Editing a minibinder against a Bacillaceae 4Fe-4S dicluster domain-containing protein

Target sequence: MKQLAFFIDVEKCIFCHSCSYACSNENQTTHKRRKVLTISNDSFIDEIHFSMSCNHCETPACMTVCSRNCIRKLRNGIVLLEAQDCNGCGKCVSVCPFQAITVDPTSKKADKCDMCYSRLQQGEQPVCVDSCIGDAIKIGNINEEYPNEYQTSLAQYSMKTITNPSTRLKYESSEKTRVWAAERGENNESTNL

Starting binder, a 63-residue minibinder: QIRKIILIILEKISKIYEMLSYVEKYLKKIKNKKKKKKIKKKAKRIIKIILNMSLKKIYKIIN

Folding the sequences together gives this model.
């Protein structure tokens, strides 16, 4: 079974928001399907930034609660929202653990990332992948082999939910953080980059 | 009407400035001239996207 997913290399994100601007332009939205998040660790590492959108879950709660059947999971794992019959009830917004769904204030219909499904059908990459200056965003199939460094959590940020999100986050500083903490005799603060 | 146009322009200039400040910092770390050129090309494309969206809004206000 195929499950397409975003693979986000957190260390490569340069915090430029190019992915968000490109996504909003491609999809002609005033809201953001894709946002750059910032999280702070405790005393051991600086702020980290990474790009997030809908996580195209294995068991999407948004699909379960939609009484208008606007949301379906495609064979390739993309969770697609087709807004034609959407009544704007907002149930999908409320149940999404990642707050990845917005009711568009203009159309009054729900909207979310579709992994640029139409571009994929034409052999193109999602615009967030193409526009990422740091090359931090990729797509792939999580049911194929992929590097162990890609995980569902980063330090205090966890994506582990009952919806089983497909997105994978690579964060070498989680491993570096453990090593750095174990070597606390070091006084070289420049390594806190 | 003119105040609305000014606010749109100021917002977009702020977004471009923030994006460029991070891109310039990143470019200082890049040694490969080919890679630098690709990054600058991507950044120029994003600037055009931000500006083009602003122009569409301004045209609607004027017309």
């Amino acid at each position: 079974m195929k499950q397409l997913a975003f693979f986000i290399d957190v260390e490569k994100c340069i915090f430029c928001h190019s992915c968000s601007y490109a996504c909003s332009n491609e999809n002609q939205t005033t809201h953001k399907r894709r946002k750059v998040l910032t999280i702070s660790n405790d005393s051991f590492i600086d702020e980290i930034h990474f790009s997030m959108s809908c996580n195209h879950c294995e068991t999407p709660a948004c699909m379960t609660v939609c009484s208008r059947n606007c949301i379906r999971k495609l064979r390739n794992g993309i969770v697609l929202l087709e807004a034609q019959d959407c009544n704007g009830c907002g149930k999908c917004v409320s149940v999404c653990p990642f707050q990845a769904i917005t009711v568009d204030p203009t159309s009054k219909k729900a909207d979310k990332c579709d992994m640029c499904y139409s571009r994929l059908q034409q052999g193109e990459q999602p615009v967030c992948v193409d526009s990422c200056i740091g090359d931090a965003i990729k797509i792939g199939n999580i049911n194929e082999e992929y590097p162990n460094e890609y995980q569902t959590s980063l330090a205090q940020y966890s994506m582990k939910t009952i919806t089983n999100p497909s997105t994978r986050l690579k964060y070498e500083s989680s491993e570096k953080t453990r090593v750095w903490a174990a070597e606390r005799g070091e006084n070289n603060e420049s390594t806190n980059l | 009407q003119i105040r609305k146009i000014i606010l749109i322009i100021l917002e977009k200039i702020s977004k471009i400035y923030e994006m460029l400040s991070y891109v310039e910092k990143y470019l200082k770390k890049i040694k490969n001239k080919k890679k630098k050129k690709k990054i600058k090309k991507k950044a120029k494309r994003i600037i055009k996207i931000i500006l083009n969206m602003s122009l569409k809004k301004i045209y609607k206000i004027i017309n």

The target site combines helical residues (S18, Y21, A22, S24, N25, D130, S131) with loops (I14 to C16, Q28 to T30, T106, C132 to D135). From the binder's first helix, K15, M19, Y22 and Y26 meet the target, and from its second, I39, K42, I46, I49 and I50. All structures and binding effects here come from computation, and none from measurement. Each round edits the incumbent, meaning the best design so far.

Round 1. As a variant of the starting design, I49V with M53L and K56M is predicted to be a much stronger binder. All three sit in helix 2. V49 trades target A22 for Y21 while keeping N25. Where M53 only grazed target N25, L53 lies against Y21, S24 and N25, and M56 settles onto target Q28, which lysine hardly reached. Binder N52 also gains a hydrogen bond to N25. Closer nonpolar packing plausibly helps, though this round cannot divide the credit. All three edits carry forward.

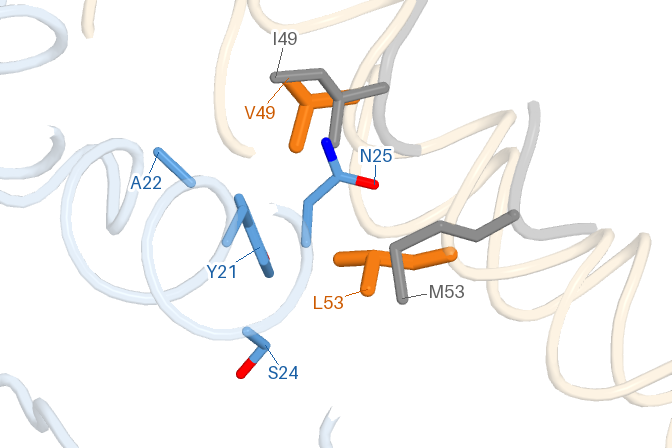
I49V and M53L beside target Y21, A22, S24 and N25, with old side chains gray, new ones orange and target residues blue. Here and below, any dashes link polar atoms that lie close in one sampled model; a bond that most other predictions lack is treated as absent in the text.

Round 2. The Y22R variant is modelled as a stronger binder than the incumbent. In helix 1, arginine keeps tyrosine's contacts with target F15 and C16 and adds I14, while binder V23 picks up target I133. No salt bridge appears, so the benefit may come from how the long, flexible side chain fits along this loop. Y22R joins the incumbent.

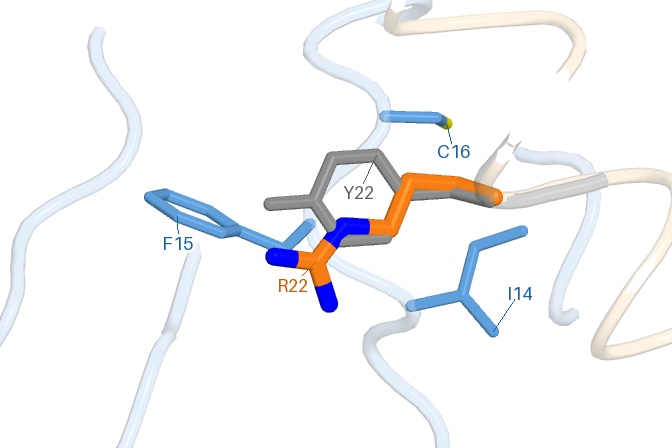
Y22R with target I14, F15 and C16.

Round 3. Swapping in L53H is expected to leave an about equally good binder. Histidine gives up target Y21 but keeps S24 and N25, and gains hydrogen bonds from its own backbone to N25 and to the backbone of target T29. Binder I46 adds contact with target S131. The new interactions seem to offset the lost packing, and L53 stays.

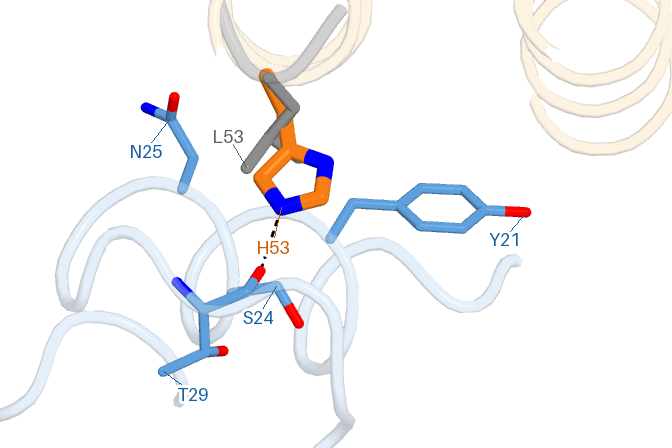
L53H with target Y21, S24, N25 and T29.

Round 4. Basically, I39R with K42W and M56S pushes predicted binding sharply downward. The variant has no reliable docked structure, so only the old contacts can guide us. I39 merely brushed target I133, and M56 rested on Q28. K42 hydrogen-bonded to the backbone of target D130 and C132, lay against S131 and I133, and formed a salt bridge with D135. Bulky, neutral tryptophan could hardly reproduce that network, but any of these helix 2 edits may contribute. None is kept.

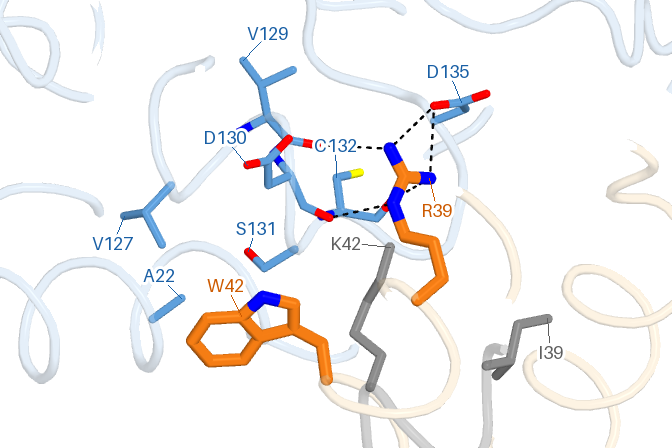
K42W and I39R with target A22, V127, V129, D130, S131, C132 and D135.

Round 5. The binder bearing R22L, K42R and I46N is predicted to stick worse than the incumbent. L22 holds target F15 and C16 but loses I14, while R42 preserves all of lysine's contacts. N46 stays against target S18 and adds hydrogen bonds to it and to the S131 backbone. Those bonds may not repay the cost of stripping water from an amide, or the loss of arginine at 22 may matter more. The set is dropped.

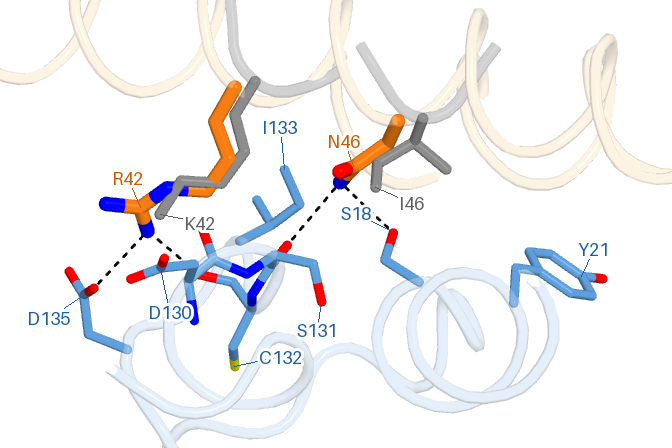
K42R and I46N with target S18, Y21, D130, S131, C132, I133 and D135.

Round 6. As a variant of the incumbent, K60R is computed to be about as effective. Near the end of helix 2, arginine retains lysine's hydrogen bond to target T106 and adds packing against T30. Both are long, positive hydrogen-bond donors, and the extra contact brings no evident gain. K60 stays.

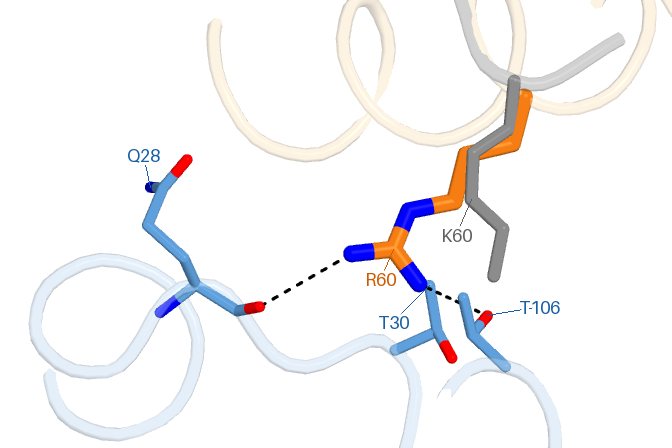
K60R with target Q28, T30 and T106.

Round 7. The variant with Y26H, K42P and A43E is a far weaker predicted binder than the incumbent, and it cannot be placed on the target with confidence. Y26 had covered target I14, I133 and G134, while A43 just skimmed I133. Proline removes the K42 network and tends to disrupt helices, and glutamate at 43 could put negative charge near target D130 and D135. These are suspects only, and the incumbent stands.

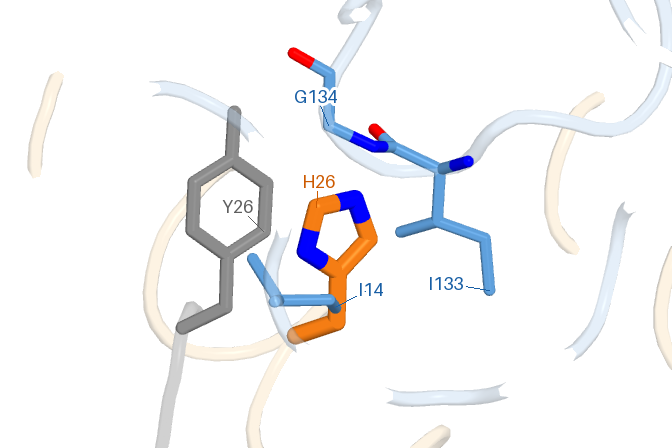
Y26H with target I14, I133 and G134, the variant overlaid on the earlier design's pose.

Round 8. Swapping in Y26G, I46L and L53Q is expected to leave a much weaker binder, again without a trustworthy bound structure. Glycine removes the ring that covered target I14, I133 and G134, and it favors helix poorly. Leucine changes the branching next to target S18, and glutamine makes the contact with Y21, S24 and N25 polar. With three interface positions altered together, the cause is unresolved. All are discarded.

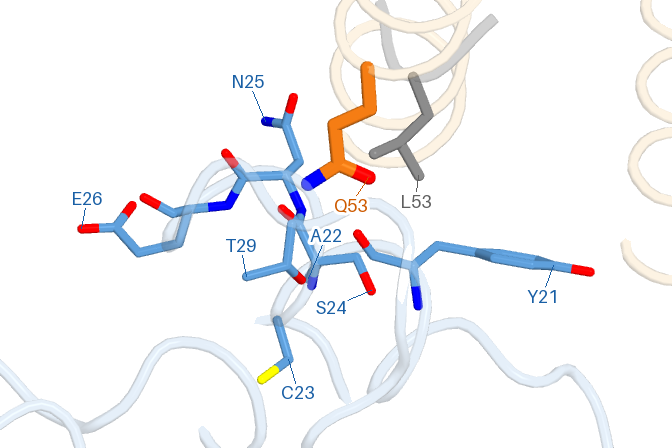
L53Q with target Y21 through E26 and T29, the variant overlaid on the earlier design's pose.

Round 9. Basically, M19F with K42Q and K60Y moves predicted binding almost nowhere. Q42 keeps only the hydrogen bond to the target D130 backbone, losing the D135 salt bridge. F19 presses against target C16 and I133, which methionine only grazed, and Y60 replaces the T106 hydrogen bond with packing on T30 and T106. Binder I39 gains target I133 and M56 gains T29, while R22 loses I14 and V23 loses I133. The salt bridge is apparently dispensable here, perhaps because new packing compensates. The incumbent stays.

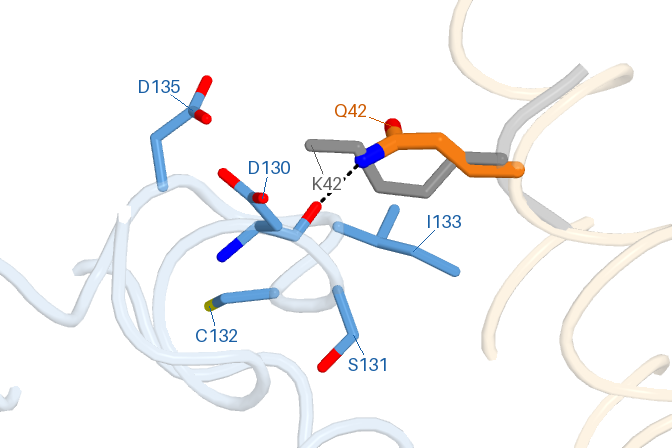
K42Q with target D130, S131, C132, I133 and D135.

Round 10. The binder bearing L53N sticks worse than the incumbent in the prediction. Asparagine contacts only target N25, giving up Y21 and S24, and binder M56 comes off target Q28. Though close to leucine in size, it seems to offer neither the same packing nor the hydrogen bonds seen with histidine. L53 is retained.

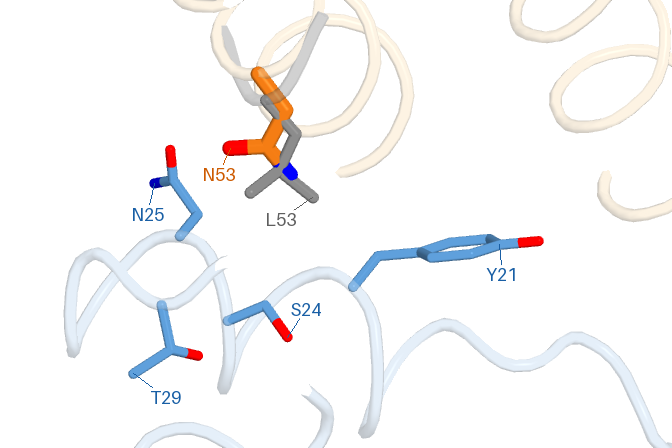
L53N with target Y21, S24, N25 and T29.

Round 11. As a variant of the incumbent, K15R is modelled as an about equally effective binder. Either side chain lies against target Y21 from helix 1. Arginine also brings its positive charge close to target K32, but any repulsion makes no clear difference overall. K15 stays.

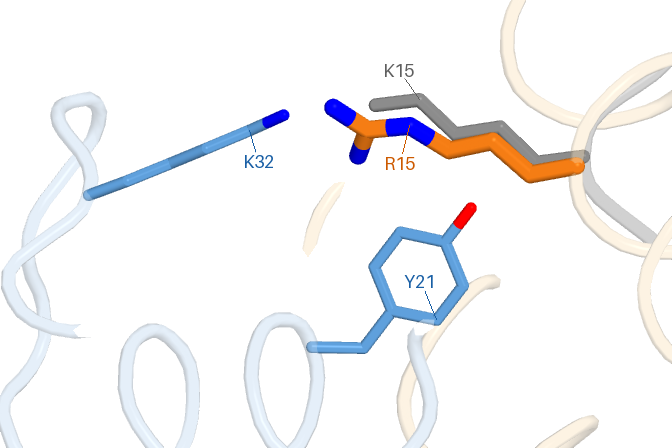
K15R with target Y21 and K32.

Round 12. The L53M variant is a weaker predicted binder than the incumbent. Methionine reaches target Y21 and N25 but misses S24, and binder M56 again loses target Q28. Leucine and histidine both preserve those two contacts, whereas asparagine and methionine lose them, so fit probably matters more than hydrophobicity alone. This reversal also supports crediting M53L with part of the round 1 gain. Leucine remains.

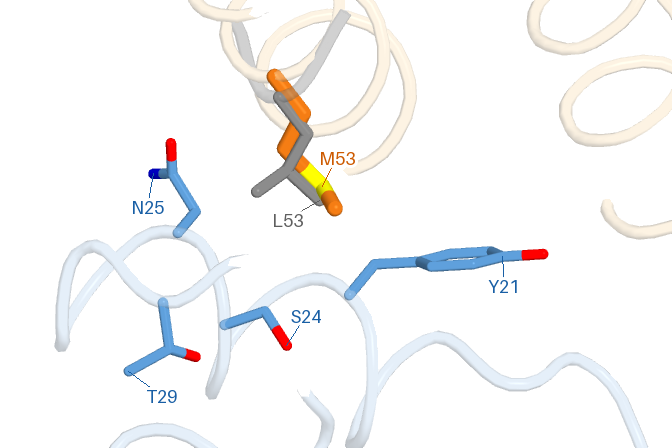
L53M with target Y21, S24, N25 and T29.

Round 13. Swapping in Y26T, A43M and R45Y is expected to leave a far weaker binder. T26 hardly reaches target I14 and loses I133 and G134. M43 finds no lasting partner, and Y45 exchanges arginine's faint contact with target D130 for an equally faint one with N25. Binder I39 gains target I133, but K42 loses S131. Thinner packing at 26 and the lost positive charge near D130 could both contribute. None of the edits is kept.

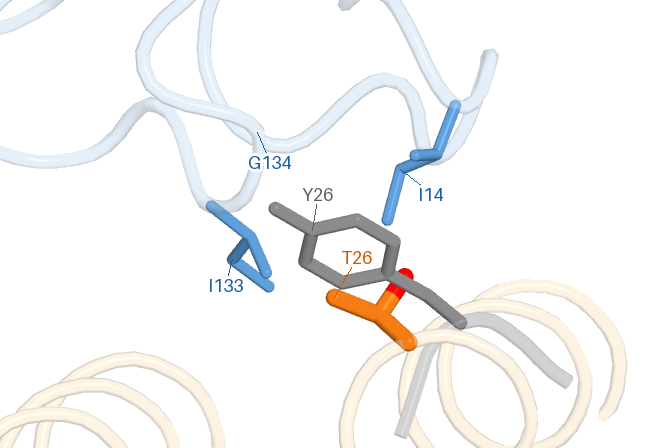
Y26T with target I14, I133 and G134.

Round 14. Basically, Y26H on its own leaves predicted binding about where it was. Histidine keeps target I14 but lets go of I133 and G134, so losing those two contacts is unlikely to explain rounds 8 and 13 by itself. The result also shifts suspicion in round 7 toward K42P and A43E. Y26 stays.

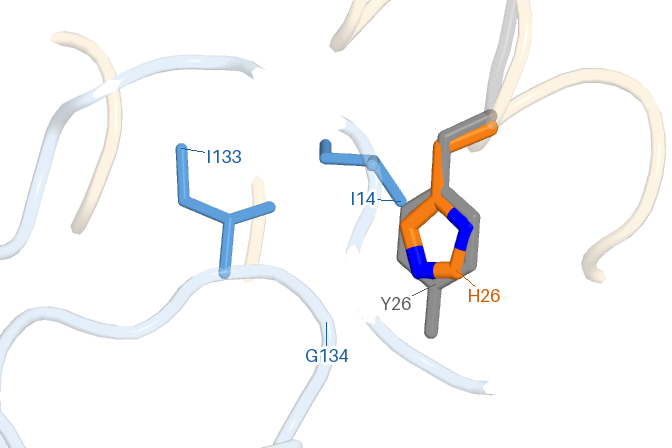
Y26H with target I14, I133 and G134.

Round 15. The binder bearing M19F, K60L and I62L is computed to stick about as well as the incumbent. F19 firms up contact with target C16. L60 cannot hydrogen-bond to target T106 and only brushes it and T30, while position 62 has no consistent target contact with either side chain. As in round 9, binder R22 loses target I14 and V23 loses I133. Small gains and losses may cancel, and the incumbent is unchanged.

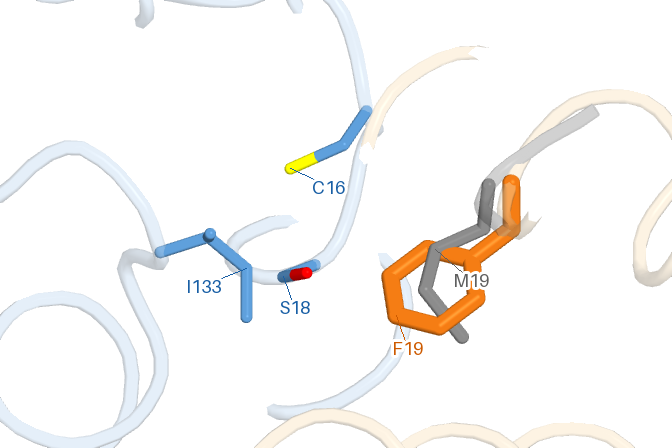
M19F with target C16, S18 and I133.

Round 16. As a variant of the incumbent, V23F is predicted to be a much weaker binder. Phenylalanine keeps target I133 and adds C16, while binder M19 gains target Y21 and R22 loses I14. That last loss was tolerated in rounds 9 and 15, so the contacts do not explain the drop. The large ring may crowd helix 1 against the target. V23 is kept.

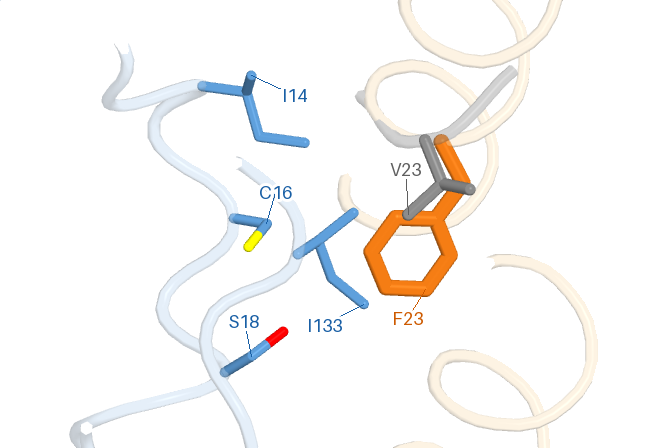
V23F with target I14, C16, S18 and I133.

The best design overall is the round 2 incumbent, carrying Y22R, I49V, M53L and K56M. It is predicted to bind far better than the start, with a confidently modelled interface.

Final sequence: QIRKIILIILEKISKIYEMLSRVEKYLKKIKNKKKKKKIKKKAKRIIKVILNLSLMKIYKIIN

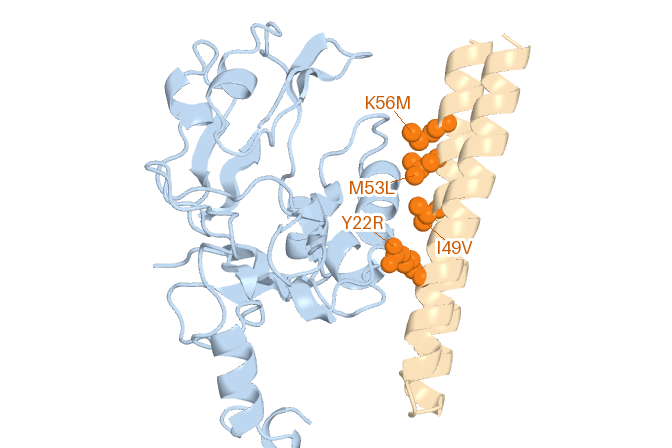
The whole final complex, with the target pale blue, the binder pale orange and side chains that differ from the start as orange spheres.

So what does this target want? Around target Y21, S24, N25 and Q28, the predictions favor well-fitted, mostly nonpolar side chains from helix 2: V49, I50, L53 and M56, with N52 hydrogen-bonding to N25. Histidine also serves at binder position 53, but asparagine and methionine are worth avoiding there. Against the target's I14 to C16 loop and I133, they favor arginine over tyrosine at binder 22, compact valine over phenylalanine at 23, and tyrosine or histidine at 26.

Binder K42 suits the target's D130 to D135 stretch, although glutamine is tolerated alongside other edits, and I46 supplies packing against target S18. Position 15 accepts lysine or arginine, and 19 and 60 look permissive. Treat tryptophan or proline at 42, glycine or threonine at 26, and asparagine at 46 with caution, remembering that each fared poorly only in combination. Throughout, extra contacts alone are no guarantee of better predicted binding.